Designing an antibody Fv against a Purpureocillium Kp4 domain-containing protein

Target sequence: MQLHYSLVAVLASLHIAVASGRKGSCDGNWTCDHAWTAGMPVLQWIRAQTFSFPKGHRFKSGEHIICRYYMWGPAGFCAFLENTKDGASGQRVLELLKAIADRGCTRCGSYPVKGEKGTPEWDGQLTVNYVHATNCEGACI

Starting Fv, with heavy and light chains each numbered sequentially: VH: EVQLQQSGAELVKAGASVKLSCPASGLTLTDYSVHWVKQRPEQGLEWIGRINPKTGKTKFDPKFQGKATITADTSSNTAYLQLSSLTSEDTAVYYCARVSPTDEDYWGQGTTLTVSS VL: DIQMTQSSSSFSVSLGDRVTITCKATEDIFGQVAWYQQKPGSAPRLLISGASTLRTGVPSRFSGSGSGKDYTLSITSLQTEDVATYYCQQDYKSYVTFGGGTKLEIK

Predicted structure:
């Protein structure tokens, strides 16, 4: 009887996981709540646009990287870098898109360019979010 | 014609709760986001929060967390704002707005809430 | 939360003036700015979305511009019906915020 309660208390304390240790966010514009396209969440669609994606290209902060129109456009959802001085390679962008998805985001979200040790304000982040004008459909280059 | 016909003016005692309604006509709310905005006399606009009427999912400005509740009833095509533990700071005009990425936004005419001591 | 600051709470203006209203965000918002006009006793009216996209039925004397953190609404050749309060609004992050408003008053 008493050993039973002691084990439950110990196991209960081990369930306090450090969720706060993971970087990134699934936050975005309110339209993100509605971001389905081609039968899937928009992040999944964006991640699928890889077959001619320029992995060696260096993207700058603010450049639209991969976009999907909402309806007929011009608005929609894009991946882009923010707050980065040096930009990131296309290969790094693909890794960051996966990191957004791995954190549990399905539509919109962000992840630090330098990973779990990065500071978004100084090192920048990759963001998938609503934009009022995508200026491209699919891979933007 | 699309309209958001907000409920009429309310006079409510401090400490009580109130539920404001935003029935829509000419559109189906489930395809859009509904936002609520507060405007105190002689002051600017404050965003309270939003609801996705199809899923019931909400988001609030932290200042209104615990103060405001937003709901929608798809069968009556109506969104609601409930305010609890009313104080004089809650005396304001409350707007509902239907927002769409591709269509025009539509605003209700506003409901004036007066909280009496 | 991203805060939006309109540096002037009011302007005294004359008919026919060119008026420029400014708005500053606390972080980059990538053109995710709307501008609203509000007249006394009325709901806000959307004028500009996406920093520069003029909404249907809005006169061409209105225009919007800006990037990064800094955005402007311009009115050329001010008309009597343009006397109102103007708000900027960001919707880049999940919390929507408005600027404090800029009221236009006739001299």
């Amino acid at each position: 009887m008493q050993l039973h309660y002691s084990l439950v208390a110990v196991l209960a304390s081990l369930h306090i996981a450090v969720a706060s240790g993971r970087k990134g966010s699934c936050d975005g514009n309110w339209t993100c709540d509605h971001a389905w396209t081609a039968g899937m969440p928009v992040l999944q669609w964006i991640r699928a646009q890889t077959f001619s994606f320029p992995k060696g290209h260096r993207f700058k902060s603010g450049e639209h990287i991969i976009c999907r129109y909402y309806m007929w456009g011009p608005a929609g959802f894009c991946a882009f870098l923010e707050n980065t001085k040096d930009g990131a390679s296309g290969q790094r962008v693909l890794e960051l898109l996966k990191a957004i998805a791995d954190r549990g985001c399905t539509r919109c979200g962000s992840y630090p360019v330098k990973g779990e040790k990065g500071t978004p304000e100084w090192d920048g982040q990759l963001t998938v979010n609503y934009v009022h004008a995508t200026n491209c459909e699919g891979a933007c280059i | 014609e699309v309209q958001l016909q907000q409920s009429g003016a309310e006079l409510v005692k401090a400490g009580a709760s109130v539920k404001l309604s935003c029935p829509a006509s000419g559109l189906t709310l489930t395809d859009y986001s509904v936002h609520w905005v507060k405007q105190r006399p002689e002051q600017g606009l404050e965003w309270i929060g939003r609801i996705n009427p199809k899923t019931g999912k909400t988001k609030f400005d932290p200042k209104f967390q615990g103060k405001a509740t937003i709901t929608a009833d798809t069968s009556s095509n109506t969104a609601y704002l409930q305010l609890s533990s009313l104080t004089s700071e809650d005396t304001a005009v409350y707007y509902c707005a239907r927002v769409s990425p591709t269509d025009e936004d539509y605003w209700g005419q506003g409901t004036t809430l007066t909280v009496s001591s | 939360d991203i805060q939006m600051t309109q540096s002037s709470s009011s302007f005294s203006v004359s008919l026919g003036d060119r008026v420029t209203i400014t708005c500053k965000a606390t972080e980059d918002i990538f053109g995710q700015v709307a501008w609203y006009q509000q007249k006394p006793g009325s709901a806000p009216r959307l004028l500009i979305s996406g920093a520069s996209t003029l909404r249907t039925g809005v006169p061409s004397r209105f225009s919007g511009s800006g990037s990064g953190k800094d955005y402007t609404l311009s009115i050329t050749s001010l008309q009597t019906e343009d006397v109102a309060t103007y708000y900027c609004q960001q919707d880049y992050k999940s919390y929507v915020t408005f600027g404090g408003g800029t009221k236009l008053e006739i001299k």

All structures here are modelled, so every effect on binding is a prediction rather than a measurement.

1. What does heavy Val99Trp, in CDR-H3, do to the starting design? Result: The mutant is predicted to bind far better and becomes the running best. Both side chains rest against target Trp30, but the indole offers a much broader surface, which probably suits that aromatic partner. Elsewhere, light Asp91 gains a hydrogen bond to target Trp30, and heavy Lys57 forms a salt bridge with target Asp33.

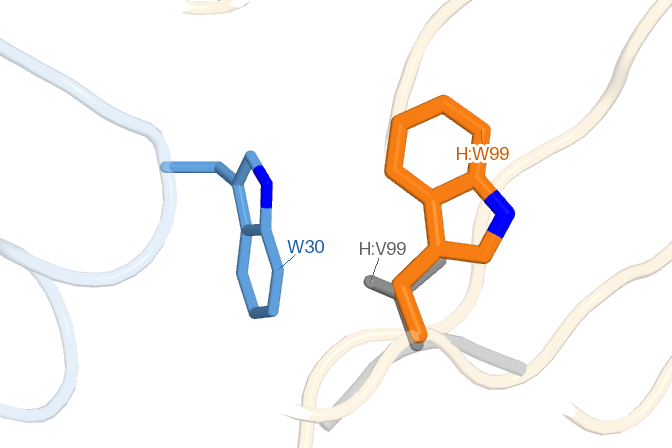
Heavy Val99Trp is shown with the old side chain in gray, the new one in orange and target Trp30 in blue. Throughout, dashed lines are the polar contacts of just the one model drawn; only those that persist from model to model count as bonds in the text.

2. How does heavy Tyr32Lys + light Gln32Thr + light Tyr92Thr + light Ser94Thr fare? Result: It ranks far worse than the running best. The mutant cannot be placed reliably, so only the old contacts are known. Heavy Tyr32 was peripheral, but light Gln32 hydrogen-bonded to target Tyr130 and His132. In CDR-L3, Tyr92 lay against target Phe80 and bonded to Glu82, while Ser94 held target Asp27 and Gly28. Short, branched threonines may fit this network poorly, though no single substitution can be blamed.

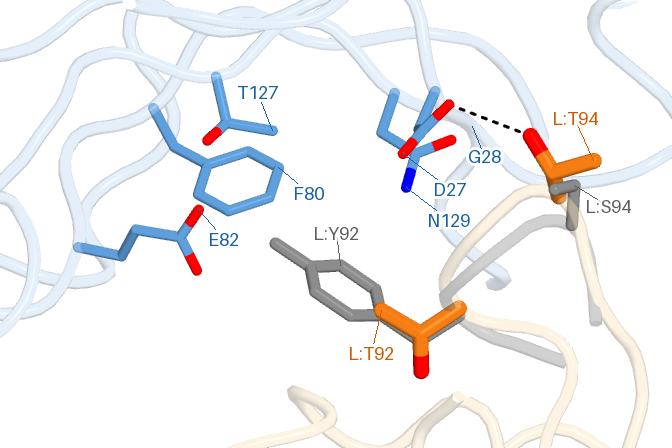
Light Tyr92Thr and Ser94Thr appear with target Asp27, Gly28, Phe80, Glu82 and Asn129.

3. What follows from heavy Asn52Asp + heavy Pro101Asn + light Ser49Arg + light Asp91Glu? Result: The combination is predicted to impair binding and is dropped. In CDR-H3, Asn101 keeps proline's contacts with target Thr31, Tyr70 and Tyr130 but loses Trp30. Light Glu91 also stops packing against target Trp30, although it still hydrogen-bonds to it, and heavy Lys57 loses its salt bridge. Thinner cover around the target tryptophan is a plausible cause.

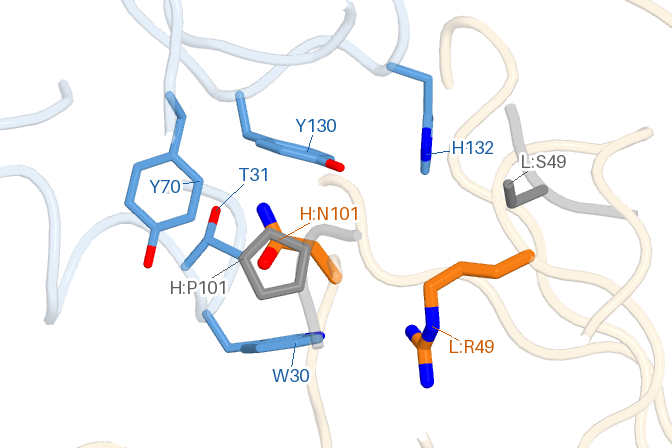
Heavy Pro101Asn and light Ser49Arg appear with target Trp30, Thr31, Tyr70, Tyr130 and His132.

4. How does heavy Arg50His + light Gly31Tyr + light Gly50Lys + light Ser94Ala compare? Result: It underperforms badly in silico and yields no dependable complex. Heavy Arg50, in CDR-H2, had lain along target Trp30 and paired with Asp33, a salt bridge histidine is unlikely to reproduce. Alanine removes the hydroxyl that bonded to target Asp27, and bulky replacements for the glycines could crowd target His132. Any of these may contribute.

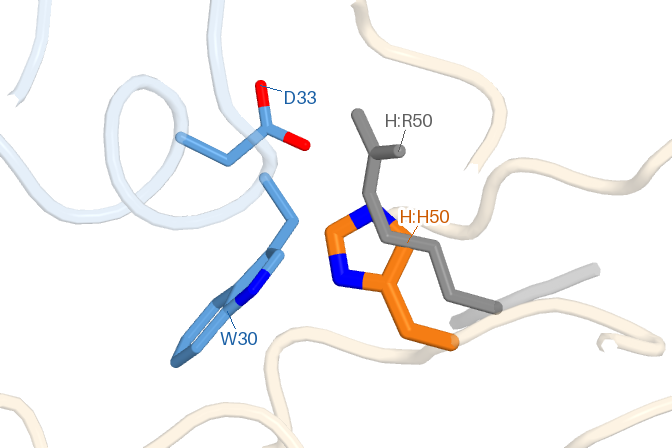
Heavy Arg50His is drawn beside target Trp30 and Asp33.

5. What is the effect of light Gln32Asn, in CDR-L1? Result: Predicted binding is about the same, and the running best stands. The shorter amide still hydrogen-bonds to target His132 but no longer reaches the backbone of target Tyr130. Heavy Lys59 gains a salt bridge to target Asp27 as heavy Lys57 loses its own to target Asp33, so the changes may offset each other.

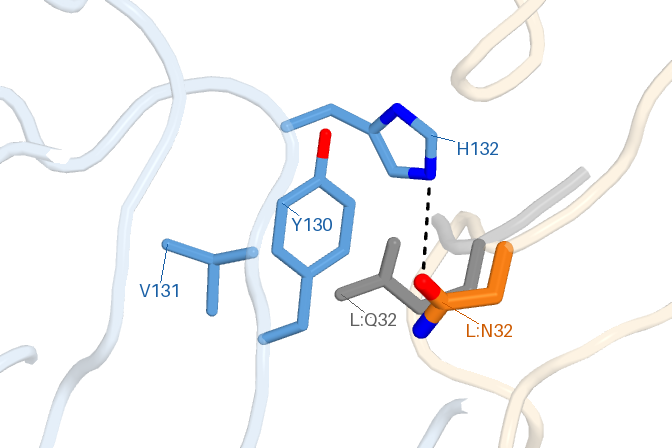
Light Gln32Asn is shown with target Tyr130, Val131 and His132.

6. Where does heavy Tyr32Arg + heavy Ser100Tyr + light Ser94Pro rank? Result: It ranks far worse, with no trustworthy binding geometry. The heavy positions had made only glancing contact, whereas light Ser94 used its hydroxyl and backbone to hold target Asp27 and Gly28. Proline lacks both a hydroxyl and a backbone NH and could distort CDR-L3, though the heavy substitutions may also matter.

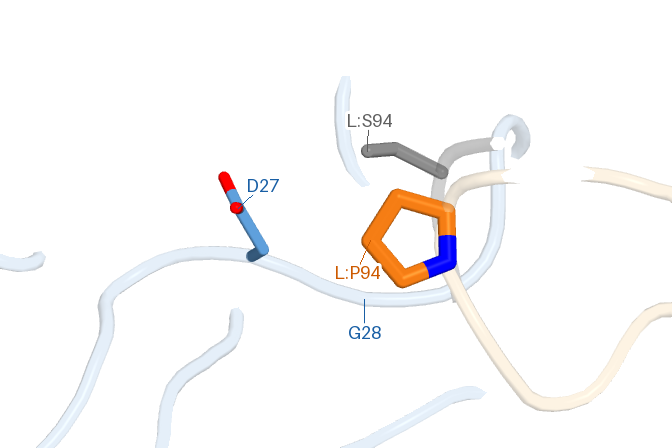
Light Ser94Pro is drawn beside target Asp27 and Gly28.

7. What happens with heavy Asn52Phe + light Tyr92Phe + light Lys93Arg? Result: The predicted effect is positive, and this mutant becomes the running best. In CDR-H2, Phe52 covers target Asp33 as well as His34. Light Phe92 gives up the hydroxyl bond to target Glu82 but packs against that residue and Phe80, keeping its backbone hydrogen bonds. Light Arg93 forms a salt bridge with target Glu82, which lysine only grazed. Both the added packing and the charge pair could help.

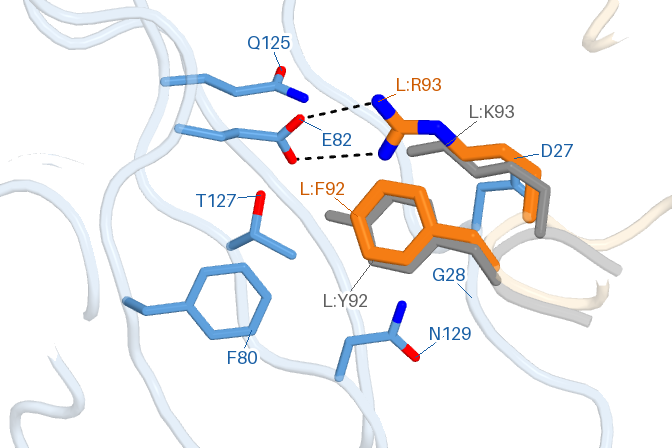
Light Tyr92Phe and Lys93Arg appear with target Asp27, Gly28, Phe80, Glu82 and Asn129.

8. How does light Phe30Asp, in CDR-L1, fare? Result: The mutant is predicted to bind far worse, so phenylalanine stays. Its ring had rested on target Phe80 and Glu82, whereas aspartate merely brushes target His64, Phe80 and Val131. The likely costs are lost aromatic packing and a negative charge placed near the target's Glu82.

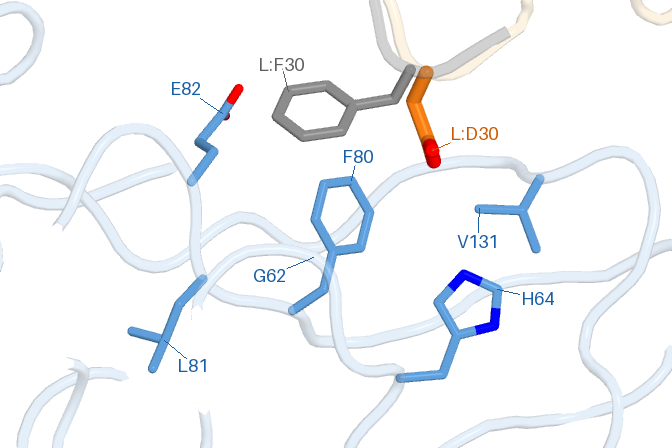
Light Phe30Asp is shown with target His64, Phe80, Glu82 and Val131.

9. What comes of heavy Asp31Arg + heavy Ser33Thr + light Phe30Ile + light Phe92Leu? Result: The predicted effect is strongly negative. In CDR-H1, Arg31 loses the backbone hydrogen bond to target His34, while Thr33 still meets target Trp30. Light Ile30 retains target Phe80 but not Glu82, and light Leu92 packs against neither, despite keeping its backbone bonds. Aliphatic side chains seem to cover this patch less well than rings, although their effect is not isolated.

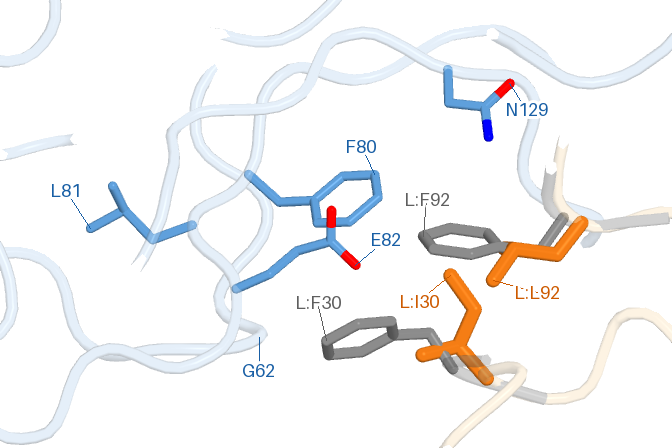
Light Phe92Leu and Phe30Ile appear with target Gly62, Phe80, Glu82 and Asn129.

10. How does heavy Phe52Leu + heavy Trp99Val + heavy Thr102Tyr + light Arg93Lys perform? Result: It ranks far worse than the running best, and its position on the target is uncertain. The substitutions undo the favorable tryptophan beside target Trp30, remove the ring over target Asp33 and His34, and restore a lysine that had not paired with target Glu82. Whether heavy Tyr102 fits where threonine met target Tyr70 cannot be separated from these losses.

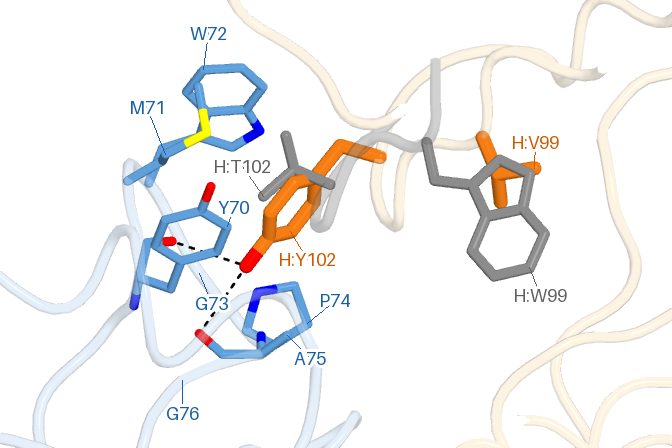
Heavy Thr102Tyr and Trp99Val are shown with the target stretch from Tyr70 to Gly76.

11. What does heavy Tyr32Phe + heavy Arg50Ile + light Arg93Leu do? Result: It is predicted to impair binding severely, and no reliable complex emerges. Heavy Tyr32 only skimmed target His34, but heavy Arg50 and light Arg93 formed salt bridges with target Asp33 and Glu82, respectively. Hydrocarbon side chains offer those carboxylates neither charge nor hydrogen bonds, which may explain the decline.

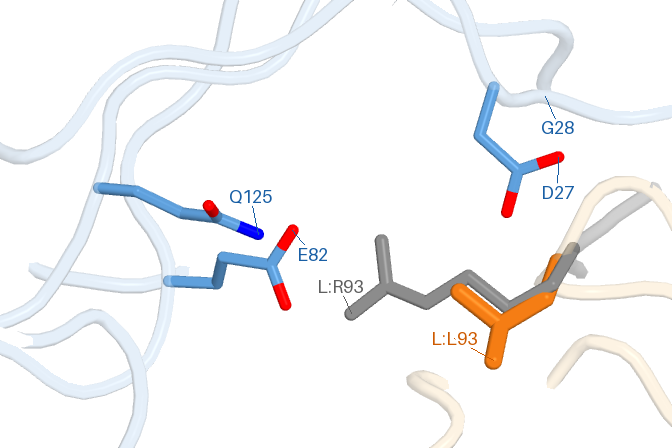
Light Arg93Leu is laid onto the earlier design's pose beside target Asp27, Gly28, Glu82 and Gln125.

12. Where does light Phe30Leu + light Gly31Tyr + light Asp91Lys stand? Result: The mutant underperforms by a wide margin in silico, without a convincing placement. In CDR-L3, Asp91 had hydrogen-bonded to target Asn29 and Trp30, and lysine is longer and oppositely charged. Leucine removes a ring from target Phe80 and Glu82, while tyrosine adds bulk near target His132. Each is a possible liability.

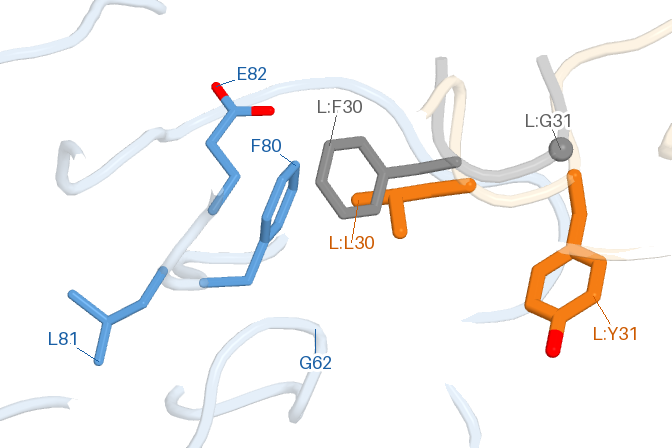
Light Phe30Leu and Gly31Tyr appear with target Gly62, Phe80, Leu81 and Glu82.

13. What follows from heavy Asp31Gly + heavy Arg50Tyr + heavy Thr102Asp + light Phe30Tyr? Result: The set is predicted to improve binding and is carried forward as the running best. Light Tyr30 preserves the ring contacts with target Phe80 and Glu82, adds Gly62, and hydrogen-bonds to the backbone of target Asn83. Heavy Tyr50 stays against target Trp30 and exchanges the salt bridge to target Asp33 for a hydrogen bond and packing, so a positive charge is not essential here. Heavy Gly31 loses the backbone bond to target His34, and heavy Asp102 still meets target Tyr70. Elsewhere, heavy Ser33 and Lys59 gain polar contacts while light Gln32 and Asp91 lose some. The tyrosines are plausible contributors, but neither is tested alone.

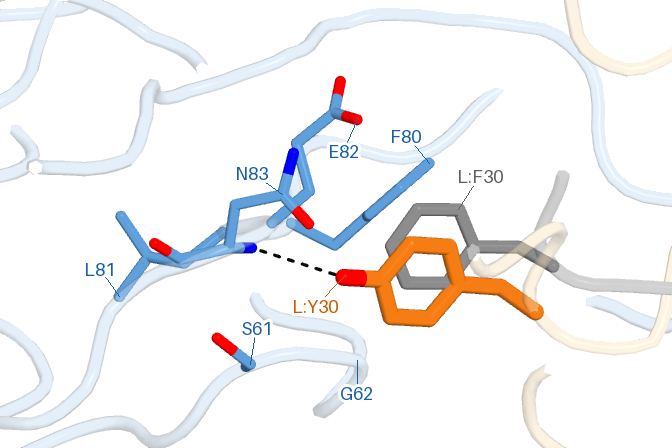
Light Phe30Tyr is shown with target Gly62, Phe80, Glu82 and Asn83.

14. How does heavy Lys57Thr + heavy Asp103Glu + light Gln32Asn compare? Result: It ranks about level with the running best and is not adopted. In CDR-H2, Thr57 touches target Asp33 without the salt bridge, and in CDR-H3, Glu103 loses aspartate's hydrogen bonds to target Tyr130 and His132. Light Asn32 bonds to target His132 instead of the Tyr130 backbone. Light Asp91 shifts its hydrogen bonding from target His132 back to Asn29 and Trp30, perhaps compensating for the losses.

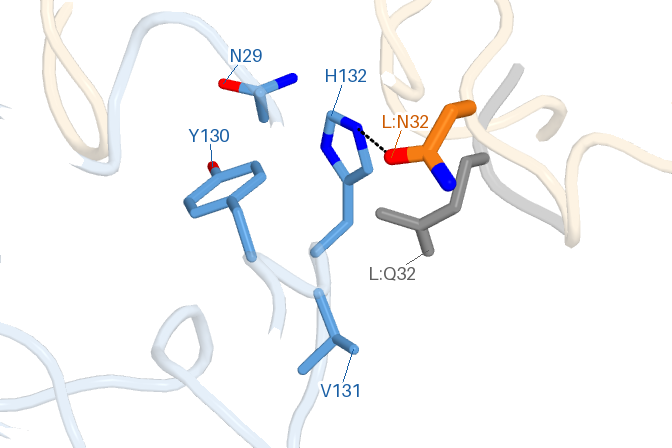
Light Gln32Asn is drawn beside target Asn29, Tyr130, Val131 and His132.

15. What is the effect of light Arg93Tyr, in CDR-L3? Result: The mutant is predicted to bind worse, so arginine stays. Tyrosine settles against target Arg22 and Gly28, giving up the salt bridge with target Glu82. Light Asp91 gains a hydrogen bond to target Asn29, but heavy Pro101 loses its packing against target Trp30. The new contacts apparently do not repay these losses.

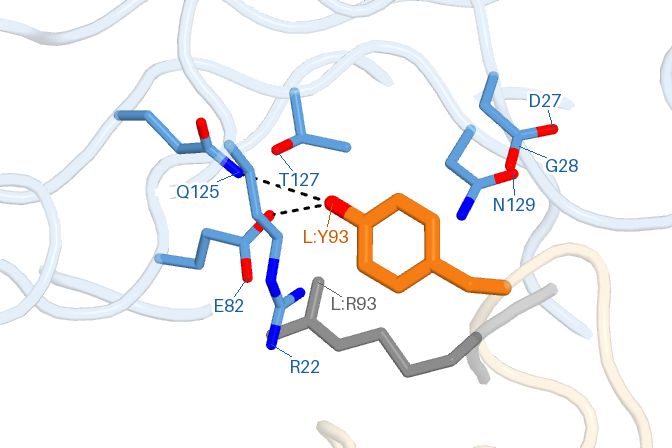
Light Arg93Tyr appears with target Arg22, Asp27, Gly28 and Glu82.

16. How does light Arg93Trp fare? Result: It underperforms the running best in silico. Like tyrosine, tryptophan lies against target Arg22 and Gly28 and cannot form the salt bridge to target Glu82. Light Glu27 gains a salt bridge with target Arg22, while heavy Pro101 stops packing against target Tyr130. Together, the aromatic mutants suggest that pairing with target Glu82 is worth more here than extra ring surface.

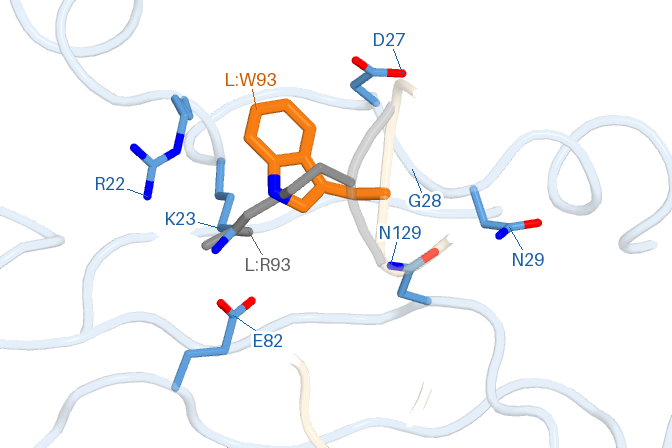
Light Arg93Trp is shown with target Arg22, Gly28, Asn29 and Glu82.

The best design overall is mutant 13, which has a confidently modelled interface and is predicted to bind far better than the start. It carries heavy Asp31Gly + Arg50Tyr + Asn52Phe + Val99Trp + Thr102Asp and light Phe30Tyr + Tyr92Phe + Lys93Arg.

Final sequence: VH: EVQLQQSGAELVKAGASVKLSCPASGLTLTGYSVHWVKQRPEQGLEWIGYIFPKTGKTKFDPKFQGKATITADTSSNTAYLQLSSLTSEDTAVYYCARWSPDDEDYWGQGTTLTVSS VL: DIQMTQSSSSFSVSLGDRVTITCKATEDIYGQVAWYQQKPGSAPRLLISGASTLRTGVPSRFSGSGSGKDYTLSITSLQTEDVATYYCQQDFRSYVTFGGGTKLEIK

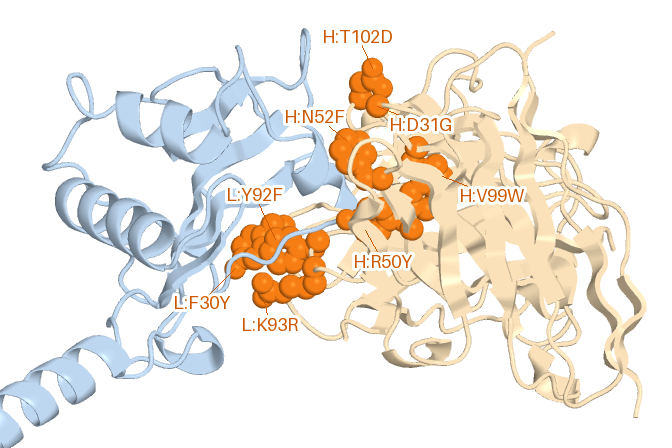
The whole final complex shows the target in pale blue and the binder in pale orange, with side chains that differ from the start as orange spheres.

The predictions favor a binder that encloses target Trp30. Heavy Trp99 has the clearest support, with a large predicted gain on its own, and heavy Ser33, His35, Tyr50 and Pro101 complete the packing. Next to it, target Asp33 and His34 accommodate a ring at heavy 52, while heavy 50 appears to want a side chain that both packs and reaches the carboxylate with a polar group, as arginine and tyrosine do.

Over target Phe80 and Glu82, the predictions favor aromatic rings at light 30 and 92 and a salt-bridging arginine at light 93. Aspartate at light 30 and tyrosine or tryptophan at light 93 are each unfavorable alone. Aliphatic replacements for the rings, bulk at light Gly31, and changes to heavy Pro101 or the hydrogen-bonding light Asp91 and Ser94 also look best avoided, though that evidence comes only from combined substitutions. There seems to be more latitude at light 32 and heavy 57 and 103, where the polar replacements tried leave predicted binding about the same.